# Mutating an antibody Fv against a Steinernema globin

The target is a globin domain-containing protein from Steinernema.

Target sequence: MPSACSCFGFGTRRKSDSVGVAAAPKPASNQTAPANPSTSAADARIPLNERQKFLLVANWKGISRKASETGATMFVQLLRSNEQFYEVFNFGHVRSSTKEEQLQDERITKHAETVMKMLDVVISNVKDADYMFQLLQKSGAEHAYRPRFQPEMFWKIEEPFLFAVKEILQDRYTENMDQIYRVIIKIILSSLEEACREESVRKAIKNGTKNS

Starting Fv, numbered sequentially along each chain: VH: QVQLTESGPGLVAPSQSLSITCTVSGFSLEYYEIHWVRQPPGKGLEWLVVILSSGRTYYNSALKSRLSISKDNSKSQVFLKMNSLQTDDTAMYYCARHGYFQYWGQGTTLTVSS VL: DIELTQSPATLSVTPGDSVSLSCRASQSVIMVLHWYQQKSHESPRLLIKYAAQLMSGIPSRFSGSGSGTDFTLSINSVETEDFGMYFCQQDLNYPYTFGGGTKLEIK

In silico complex, binder last:
Amino acid sequence: MPSACSCFGFGTRRKSDSVGVAAAPKPASNQTAPANPSTSAADARIPLNERQKFLLVANWKGISRKASETGATMFVQLLRSNEQFYEVFNFGHVRSSTKEEQLQDERITKHAETVMKMLDVVISNVKDADYMFQLLQKSGAEHAYRPRFQPEMFWKIEEPFLFAVKEILQDRYTENMDQIYRVIIKIILSSLEEACREESVRKAIKNGTKNS
Amino acid sequence: QVQLTESGPGLVAPSQSLSITCTVSGFSLEYYEIHWVRQPPGKGLEWLVVILSSGRTYYNSALKSRLSISKDNSKSQVFLKMNSLQTDDTAMYYCARHGYFQYWGQGTTLTVSS
Amino acid sequence: DIELTQSPATLSVTPGDSVSLSCRASQSVIMVLHWYQQKSHESPRLLIKYAAQLMSGIPSRFSGSGSGTDFTLSINSVETEDFGMYFCQQDLNYPYTFGGGTKLEIK
Repeated sequence: MPSACSCFGFGTRRKSDSVGVAAAPKPASNQTAPANPSTSAADARIPLNERQKFLLVANWKGISRKASETGATMFVQLLRSNEQFYEVFNFGHVRSSTKEEQLQDERITKHAETVMKMLDVVISNVKDADYMFQLLQKSGAEHAYRPRFQPEMFWKIEEPFLFAVKEILQDRYTENMDQIYRVIIKIILSSLEEACREESVRKAIKNGTKNS
Repeated sequence: QVQLTESGPGLVAPSQSLSITCTVSGFSLEYYEIHWVRQPPGKGLEWLVVILSSGRTYYNSALKSRLSISKDNSKSQVFLKMNSLQTDDTAMYYCARHGYFQYWGQGTTLTVSS
Repeated sequence: DIELTQSPATLSVTPGDSVSLSCRASQSVIMVLHWYQQKSHESPRLLIKYAAQLMSGIPSRFSGSGSGTDFTLSINSVETEDFGMYFCQQDLNYPYTFGGGTKLEIK
């Protein structure tokens, strides 16, 4: 069953570069966002003001520079807190391994990097709500077609994500940043879950499982 | 569909302890947190406690010494226990899912009276 | 603890009036503030999440605004079905807290 190693991430186990991530190229002129993007400042879908979005992006750079370490910390925490996920992600062979061995396992760290790439592109684009939610919609819907994945599984990322970010940032993880990260991760996970659930319904209707 | 249903003893004497149960369906307690909120007759809502999907708990600080929460994922049940009941614990007790409460049970009334 | 103060405590109006209900937080909750309606003998109903996001199925005459410490729920042209209690709630920090409520009643 050599399948779904890219759960929670954008790309699949192959270069599915057309899949749900950056499939819509980011406008080249986005750097001149002069246009008082007042719409983004008032966008209720992301309950952060412009100052908080700025702080998030700036603070996240510390995570981006350590994406591999952060991803491994988060993903190992996820697996060790949710034993059923070893089978879902096809990592049963390391279930009995120590935490330190899992943090160094090449297959785990490669998968964790995929998850971190999704989070990185989403969080780095928090100032462009339409683009951010487009990415989340595509990624969430794609997960409806992954074996053994259920939409509610996204919520298991919340605590491991916050744990990993806090571990990596240490003193830079202030109370203010904790509040901002808690807000943004909930928005991300809610969006992914909703998109996945909606696509699962569409899939079931197309298959005619309700026509009886 | 997502449903929550509270059940409890209804009438209890002061100083006793109680256990109220929230039974859920349409979702798994492995993935979702459950909160308890109460409402005394004719008064506002008071948040009591949460149990996260991980089992971690957070309590209303004023009531923490008298409250405990636990769950049984396999039975889809969450248990609220409250000790040293007083008459002002008389209220409707609700369970609800998530931090902004889209899904609520219908509530169960607790009356504390001698 | 983040204290939420709602005002007015009671608002008496005639159907067709437009109203605004206030919720003030003792410290910033960013936009992590939600509004509920509760009718007699019913469970609360979530109207608006994150200050301004109208929930699916809620009439468009309801809207929310605000950030930081000051929040407003507005009802444009109140209908008879809107009478009841309205609560604000924050879930930014534990313990989560509710406002004391505003009763919307027919004049």

All structures and binding changes here are computed predictions, not experimental observations.

## Heavy p.Tyr31Ile + p.Leu52Phe

Do these mutations make the predicted association with the target less stable? Yes, far less stable than the starting design's.

Heavy Tyr31, in CDR-H1, rests against target Glu152, Met153 and Lys156, while heavy Leu52, in CDR-H2, grazes target Glu159. The variant cannot be placed reliably, so losing one ring or adding the other could be responsible. The starting design remains the current lead.

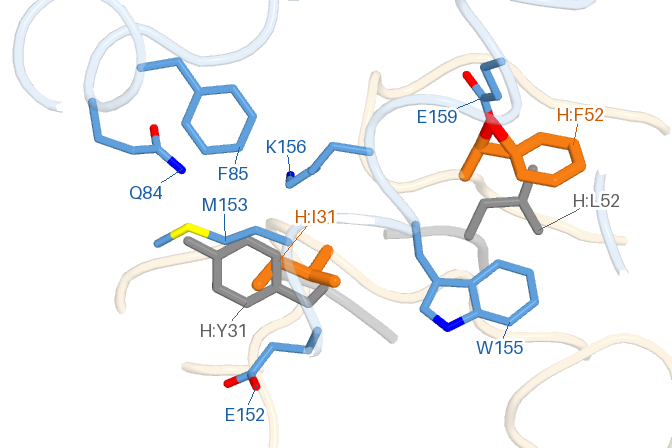
Heavy p.Tyr31Ile + p.Leu52Phe with target Glu152, Met153, Lys156 and Glu159; close-ups show old side chains gray, new ones orange and target residues blue. Here and below, any dashes link polar atoms that lie close in one sampled model; the text goes by what most predictions agree on, which may be fewer bonds.

## Light p.Ile30Ala + p.Tyr50Trp

Is predicted binding worse or better with this pair? Much worse, so the current lead stays.

Light Ile30, in CDR-L1, meets target Leu48 and Gln52, and light Tyr50, in CDR-L2, lies against target Pro47 and Ile187. Alanine may cover too little of this largely nonpolar surface, or tryptophan may crowd it, but no dependable pose emerges to settle the matter.

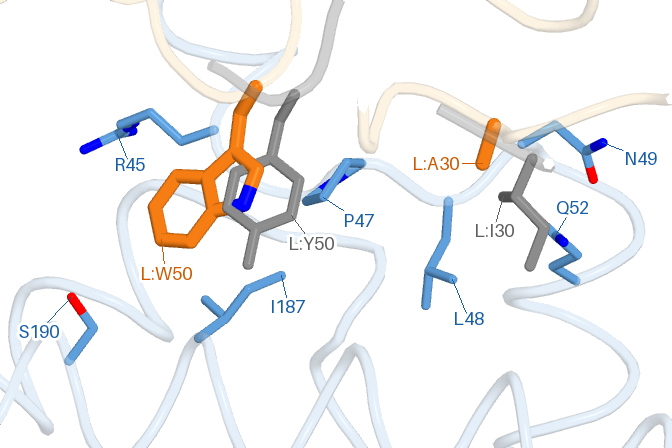
Light p.Ile30Ala + p.Tyr50Trp with target Pro47, Leu48, Gln52 and Ile187.

## Heavy p.Ile34Met + p.His98Gln

Does modelled binding go up, go down or stay flat after these mutations? Up, and this variant becomes the current lead.

Heavy position 34 has no lasting target contact with either residue. In CDR-H3, heavy His98 leans on target Trp155, whereas glutamine only brushes it. Heavy Glu33 also comes near target Glu158, a like charge. These contacts do not explain the gain.

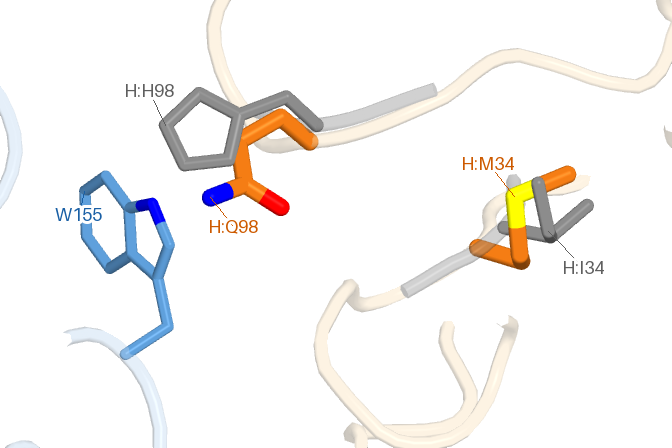
Heavy p.Ile34Met + p.His98Gln with target Trp155.

## Heavy p.Gln98His + light p.Ile30Arg

Does this combination destabilize the modelled complex? Yes, greatly, and the current lead is kept.

The variant's placement is uncertain. Histidine at heavy 98 sat against target Trp155 in the starting design, so suspicion falls more on light Arg30, which brings a charge where isoleucine met target Leu48 and Gln52. Its effect is not isolated, however.

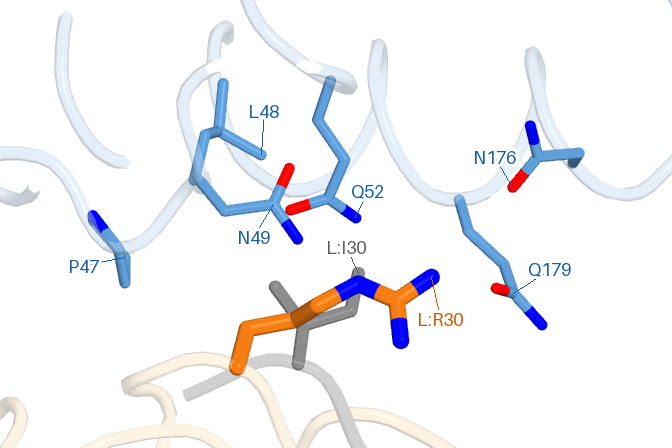
Light p.Ile30Arg with target Pro47, Leu48, Asn49 and Gln52.

## Heavy p.Ser54Gln + light p.Leu92Val

Is binding expected to be worse or better with these changes? Far worse, and neither is retained.

Heavy Ser54, in CDR-H2, hydrogen-bonds to target Glu159. The longer glutamine loses that bond and merely skims target Ser81, Asn82 and Lys156. In CDR-L3, light Val92 keeps leucine's contact with target Gln179, and light Gln53 gains a hydrogen bond to the backbone of target Arg45. The lost serine bond seems the likeliest cost.

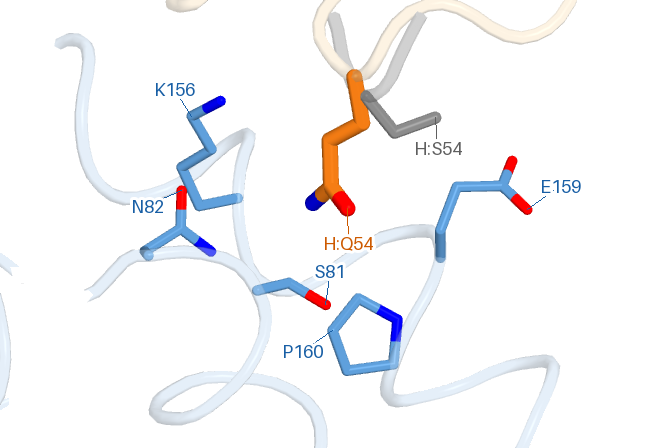
Heavy p.Ser54Gln with target Ser81, Asn82, Lys156 and Glu159.

## Heavy p.Leu29Val + p.Gln102Arg

Up, down or flat: where does predicted binding go with this pair? Up, and both mutations join the current lead.

Neither heavy 29, in CDR-H1, nor heavy 102, in CDR-H3, touches the target consistently before or after. An indirect effect on loop shape is possible, but the contacts offer no explanation.

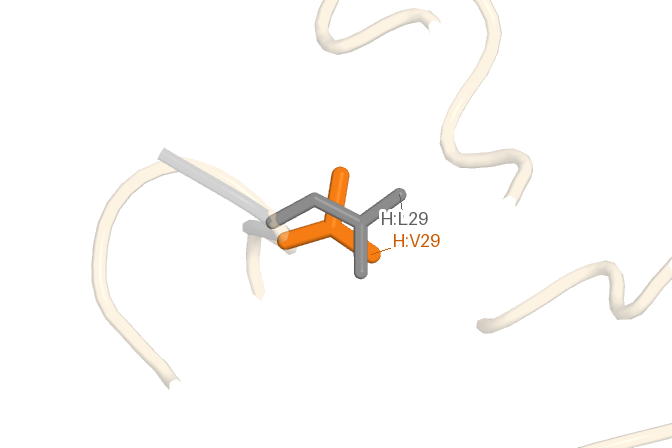
Heavy p.Leu29Val, with no target residue close enough to draw.

## Heavy p.Tyr31Asn + p.Leu52Ile

Do these mutations make the computed association less stable? Yes, by a wide margin, so the current lead stands.

Asparagine offers much less surface than heavy Tyr31 presents to target Glu152, Met153 and Lys156. Heavy Leu52 now rests on target Glu159, and isoleucine's earlier branching could alter that fit. Without a trustworthy pose, both ideas remain conjecture.

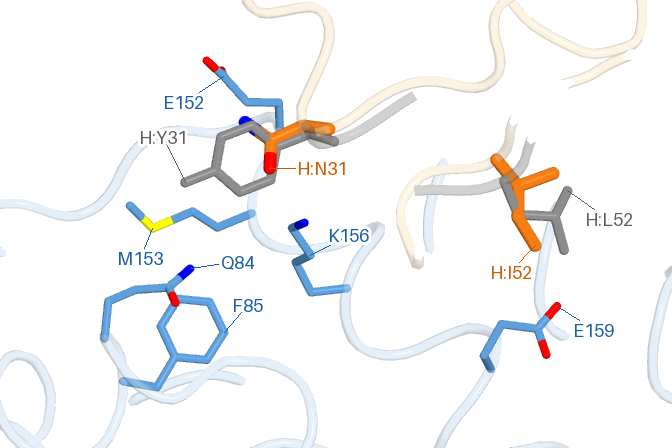
Heavy p.Tyr31Asn + p.Leu52Ile with target Glu152, Met153, Lys156 and Glu159.

## Heavy p.Leu52Trp + light p.Tyr50Gly

Is modelled binding worse or better after this step? Much worse, and the variant is set aside.

Glycine removes the light Tyr50 ring from target Pro47 and Ile187, while tryptophan adds bulk where heavy Leu52 meets target Glu159. A cavity or crowding could each hurt, but the variant has no reliable pose to check.

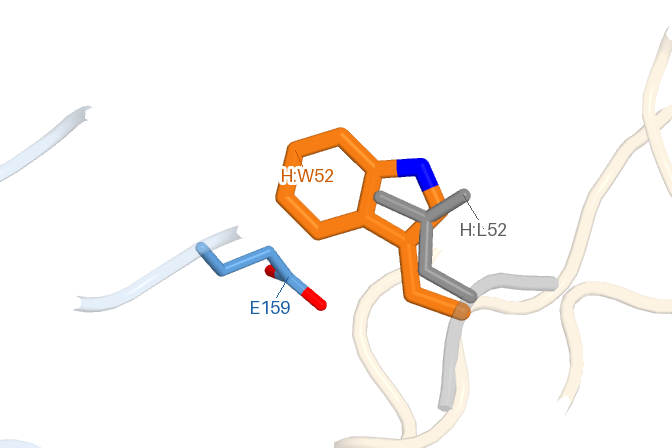
Heavy p.Leu52Trp with target Glu159, the variant laid onto the earlier design's pose.

## Heavy p.Ser53Tyr + light p.Leu92Val

Does expected binding rise, fall or stay flat with these mutations? It falls steeply, leaving the current lead unchanged.

Heavy Ser53, in CDR-H2, makes a backbone hydrogen bond with target Lys156, and a large ring might push the loop away. The variant cannot be positioned with confidence. Light Val92 kept its contact with target Gln179 earlier, but both variants carrying it fare poorly, so it may contribute too.

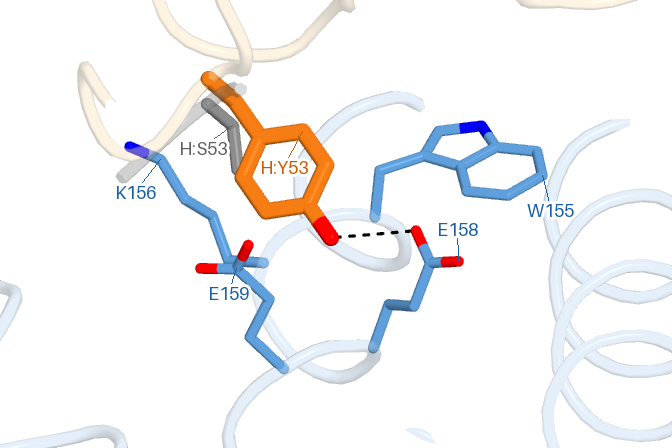
Heavy p.Ser53Tyr with target Trp155, Lys156, Glu158 and Glu159.

## Heavy p.Glu30Ser + p.Tyr31Leu

Does this pair make the predicted complex less stable? Yes, far less, and it is dropped.

Heavy Glu30 hydrogen-bonds to target Gln84 and lies against target Lys156, which its backbone also bonds. Serine may be too short to reach target Gln84, and leucine lacks the flat face heavy Tyr31 offers target Met153. No convincing pose is available to test either reading.

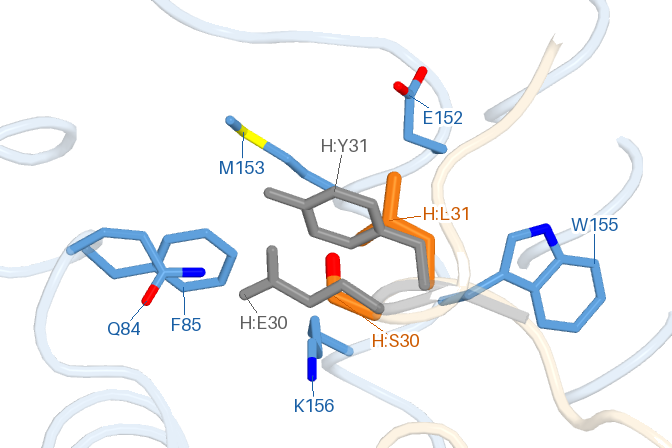
Heavy p.Glu30Ser + p.Tyr31Leu with target Gln84, Glu152, Met153 and Lys156, the variant laid onto the earlier design's pose.

## Heavy p.Arg56Met + p.Tyr100Arg

Is computed binding worse or better with these mutations? Far worse, so the current lead holds.

Heavy Arg56, in CDR-H2, forms a salt bridge with target Glu159, and heavy Tyr100, in CDR-H3, grazes target Ser190. The variant adopts a different pose, with heavy Met56 against target Lys166, Tyr173 and Glu175, and heavy Arg100 salt-bridged to target Glu158. The new charge pair apparently cannot make up for leaving the original arrangement.

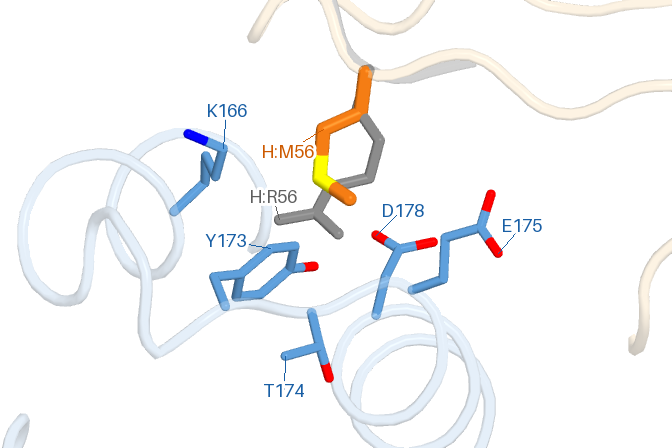
Heavy p.Arg56Met with target Lys166, Tyr173 and Glu175, the old binder laid onto the new pose.

## Heavy p.Tyr31Phe + light p.Tyr50Asp

Up, down or flat: what is predicted for binding here? Sharply down, and neither mutation is kept.

Phenylalanine preserves the ring that heavy Tyr31 sets against target Glu152, Met153 and Lys156, losing only the hydroxyl. Aspartate at light 50 is more drastic, replacing a ring with a charge beside nonpolar target Pro47 and Ile187. Still, the pose is unresolved, and every variant altering either tyrosine fares poorly.

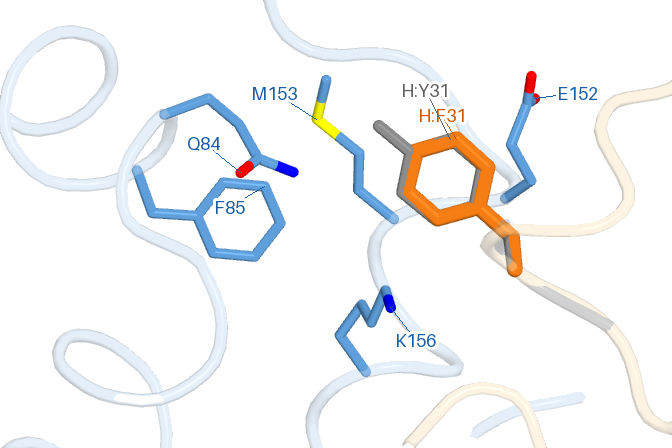
Heavy p.Tyr31Phe with target Glu152, Met153 and Lys156.

## Heavy p.Arg56Tyr + light p.Ile30Leu

Does this combination make the modelled association less stable? Yes, so the current lead stays.

Heavy Tyr56 gives up arginine's salt bridge and only brushes target Glu159. Light Leu30 keeps isoleucine's contact with target Gln52 but loses target Leu48, as does neighboring light Met31. Both chains surrender contacts with nothing evident in return, which may explain the decline.

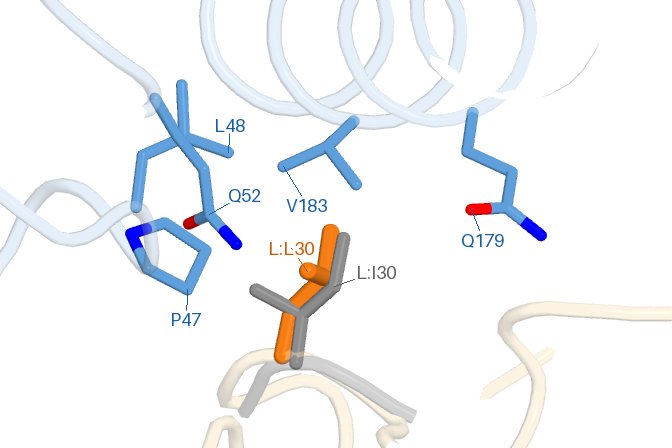
Light p.Ile30Leu with target Pro47, Leu48, Gln52 and Gln179.

## Heavy p.Arg56Ser + light p.Ile30Met

Is predicted binding worse or better with this pair? Better, and the variant becomes the current lead.

Heavy Ser56 also forfeits the salt bridge, just grazing target Glu159, so that bridge appears dispensable. Light Met30 leaves target Leu48 but keeps target Gln52 and reaches target Gln179 and Ile180. Its flexible, unbranched chain plausibly fits this patch better, though the two mutations cannot be credited separately.

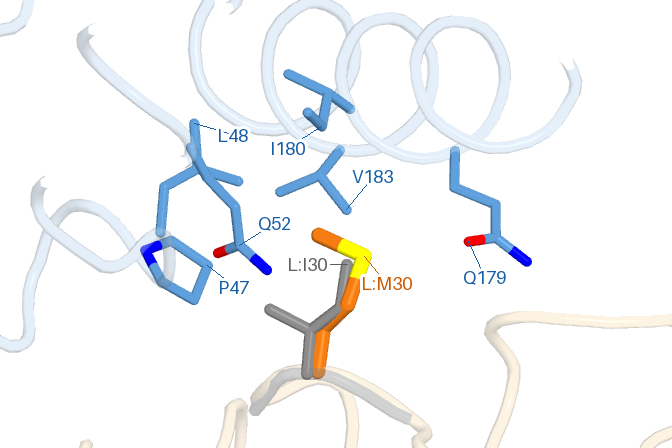
Light p.Ile30Met with target Leu48, Gln52, Gln179 and Ile180.

## Heavy p.Ser53Leu + light p.Ala52Asp

Does computed binding go up, go down or stay flat after these mutations? Far down, and the current lead is retained.

Heavy Ser53 nestles against target Lys156 and bonds it through the backbone. Leucine, like tyrosine earlier, may be too large here. In CDR-L2, aspartate adds charge where light Ala52 skims target Ala44. With no dependable pose, the cause stays open.

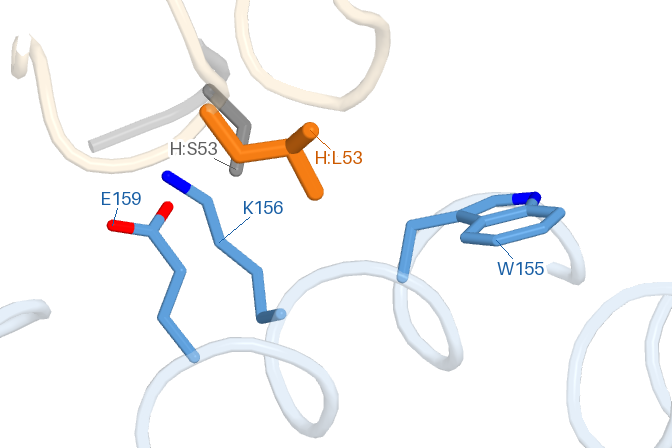
Heavy p.Ser53Leu with target Trp155, Lys156 and Glu159, the variant laid onto the earlier design's pose.

## The final design and the target's preferences

The best design carries heavy p.Leu29Val + p.Ile34Met + p.Arg56Ser + p.His98Gln + p.Gln102Arg and light p.Ile30Met. Its interface is confidently modelled, and its predicted binding is far better than the starting design's.

Final sequence: VH: QVQLTESGPGLVAPSQSLSITCTVSGFSVEYYEMHWVRQPPGKGLEWLVVILSSGSTYYNSALKSRLSISKDNSKSQVFLKMNSLQTDDTAMYYCARQGYFRYWGQGTTLTVSS VL: DIELTQSPATLSVTPGDSVSLSCRASQSVMMVLHWYQQKSHESPRLLIKYAAQLMSGIPSRFSGSGSGTDFTLSINSVETEDFGMYFCQQDLNYPYTFGGGTKLEIK

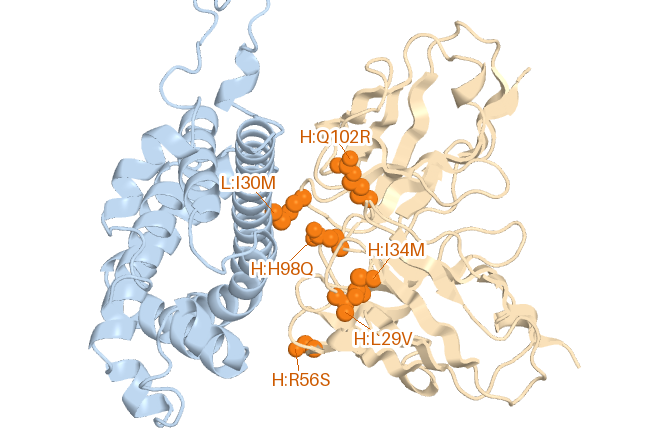
The final complex, with the target pale blue, the binder pale orange and side chains that differ from the start as orange spheres.

On the heavy chain, the predictions favor keeping Glu30 for target Gln84 and Lys156, and aromatic Tyr31 against target Glu152, Met153 and Lys156. Heavy Tyr32, never mutated, lies against target Trp155 and hydrogen-bonds to target Glu193 and Arg197, while heavy Glu33 pairs with target Lys186. Beside target Lys156 and Glu159, the preference is for leucine at heavy 52 and small, polar serines at heavy 53 and 54.

On the light chain, the predictions favor flexible, nonpolar methionine at 30, reaching target Gln52, Gln179 and Ile180, and tyrosine at 50 against target Pro47 and Ile187. Light Met31 covers target Pro47 to Asn49, light Gln53 bonds the backbone of target Ala44 and Arg45, and light Leu92 and Asn93 engage target Gln179 and Arg182.

The predictions argue against replacing heavy Tyr31 or light Tyr50, enlarging heavy 52 to 54, or placing charge at light 30. Because every step pairs mutations, these preferences remain inferences.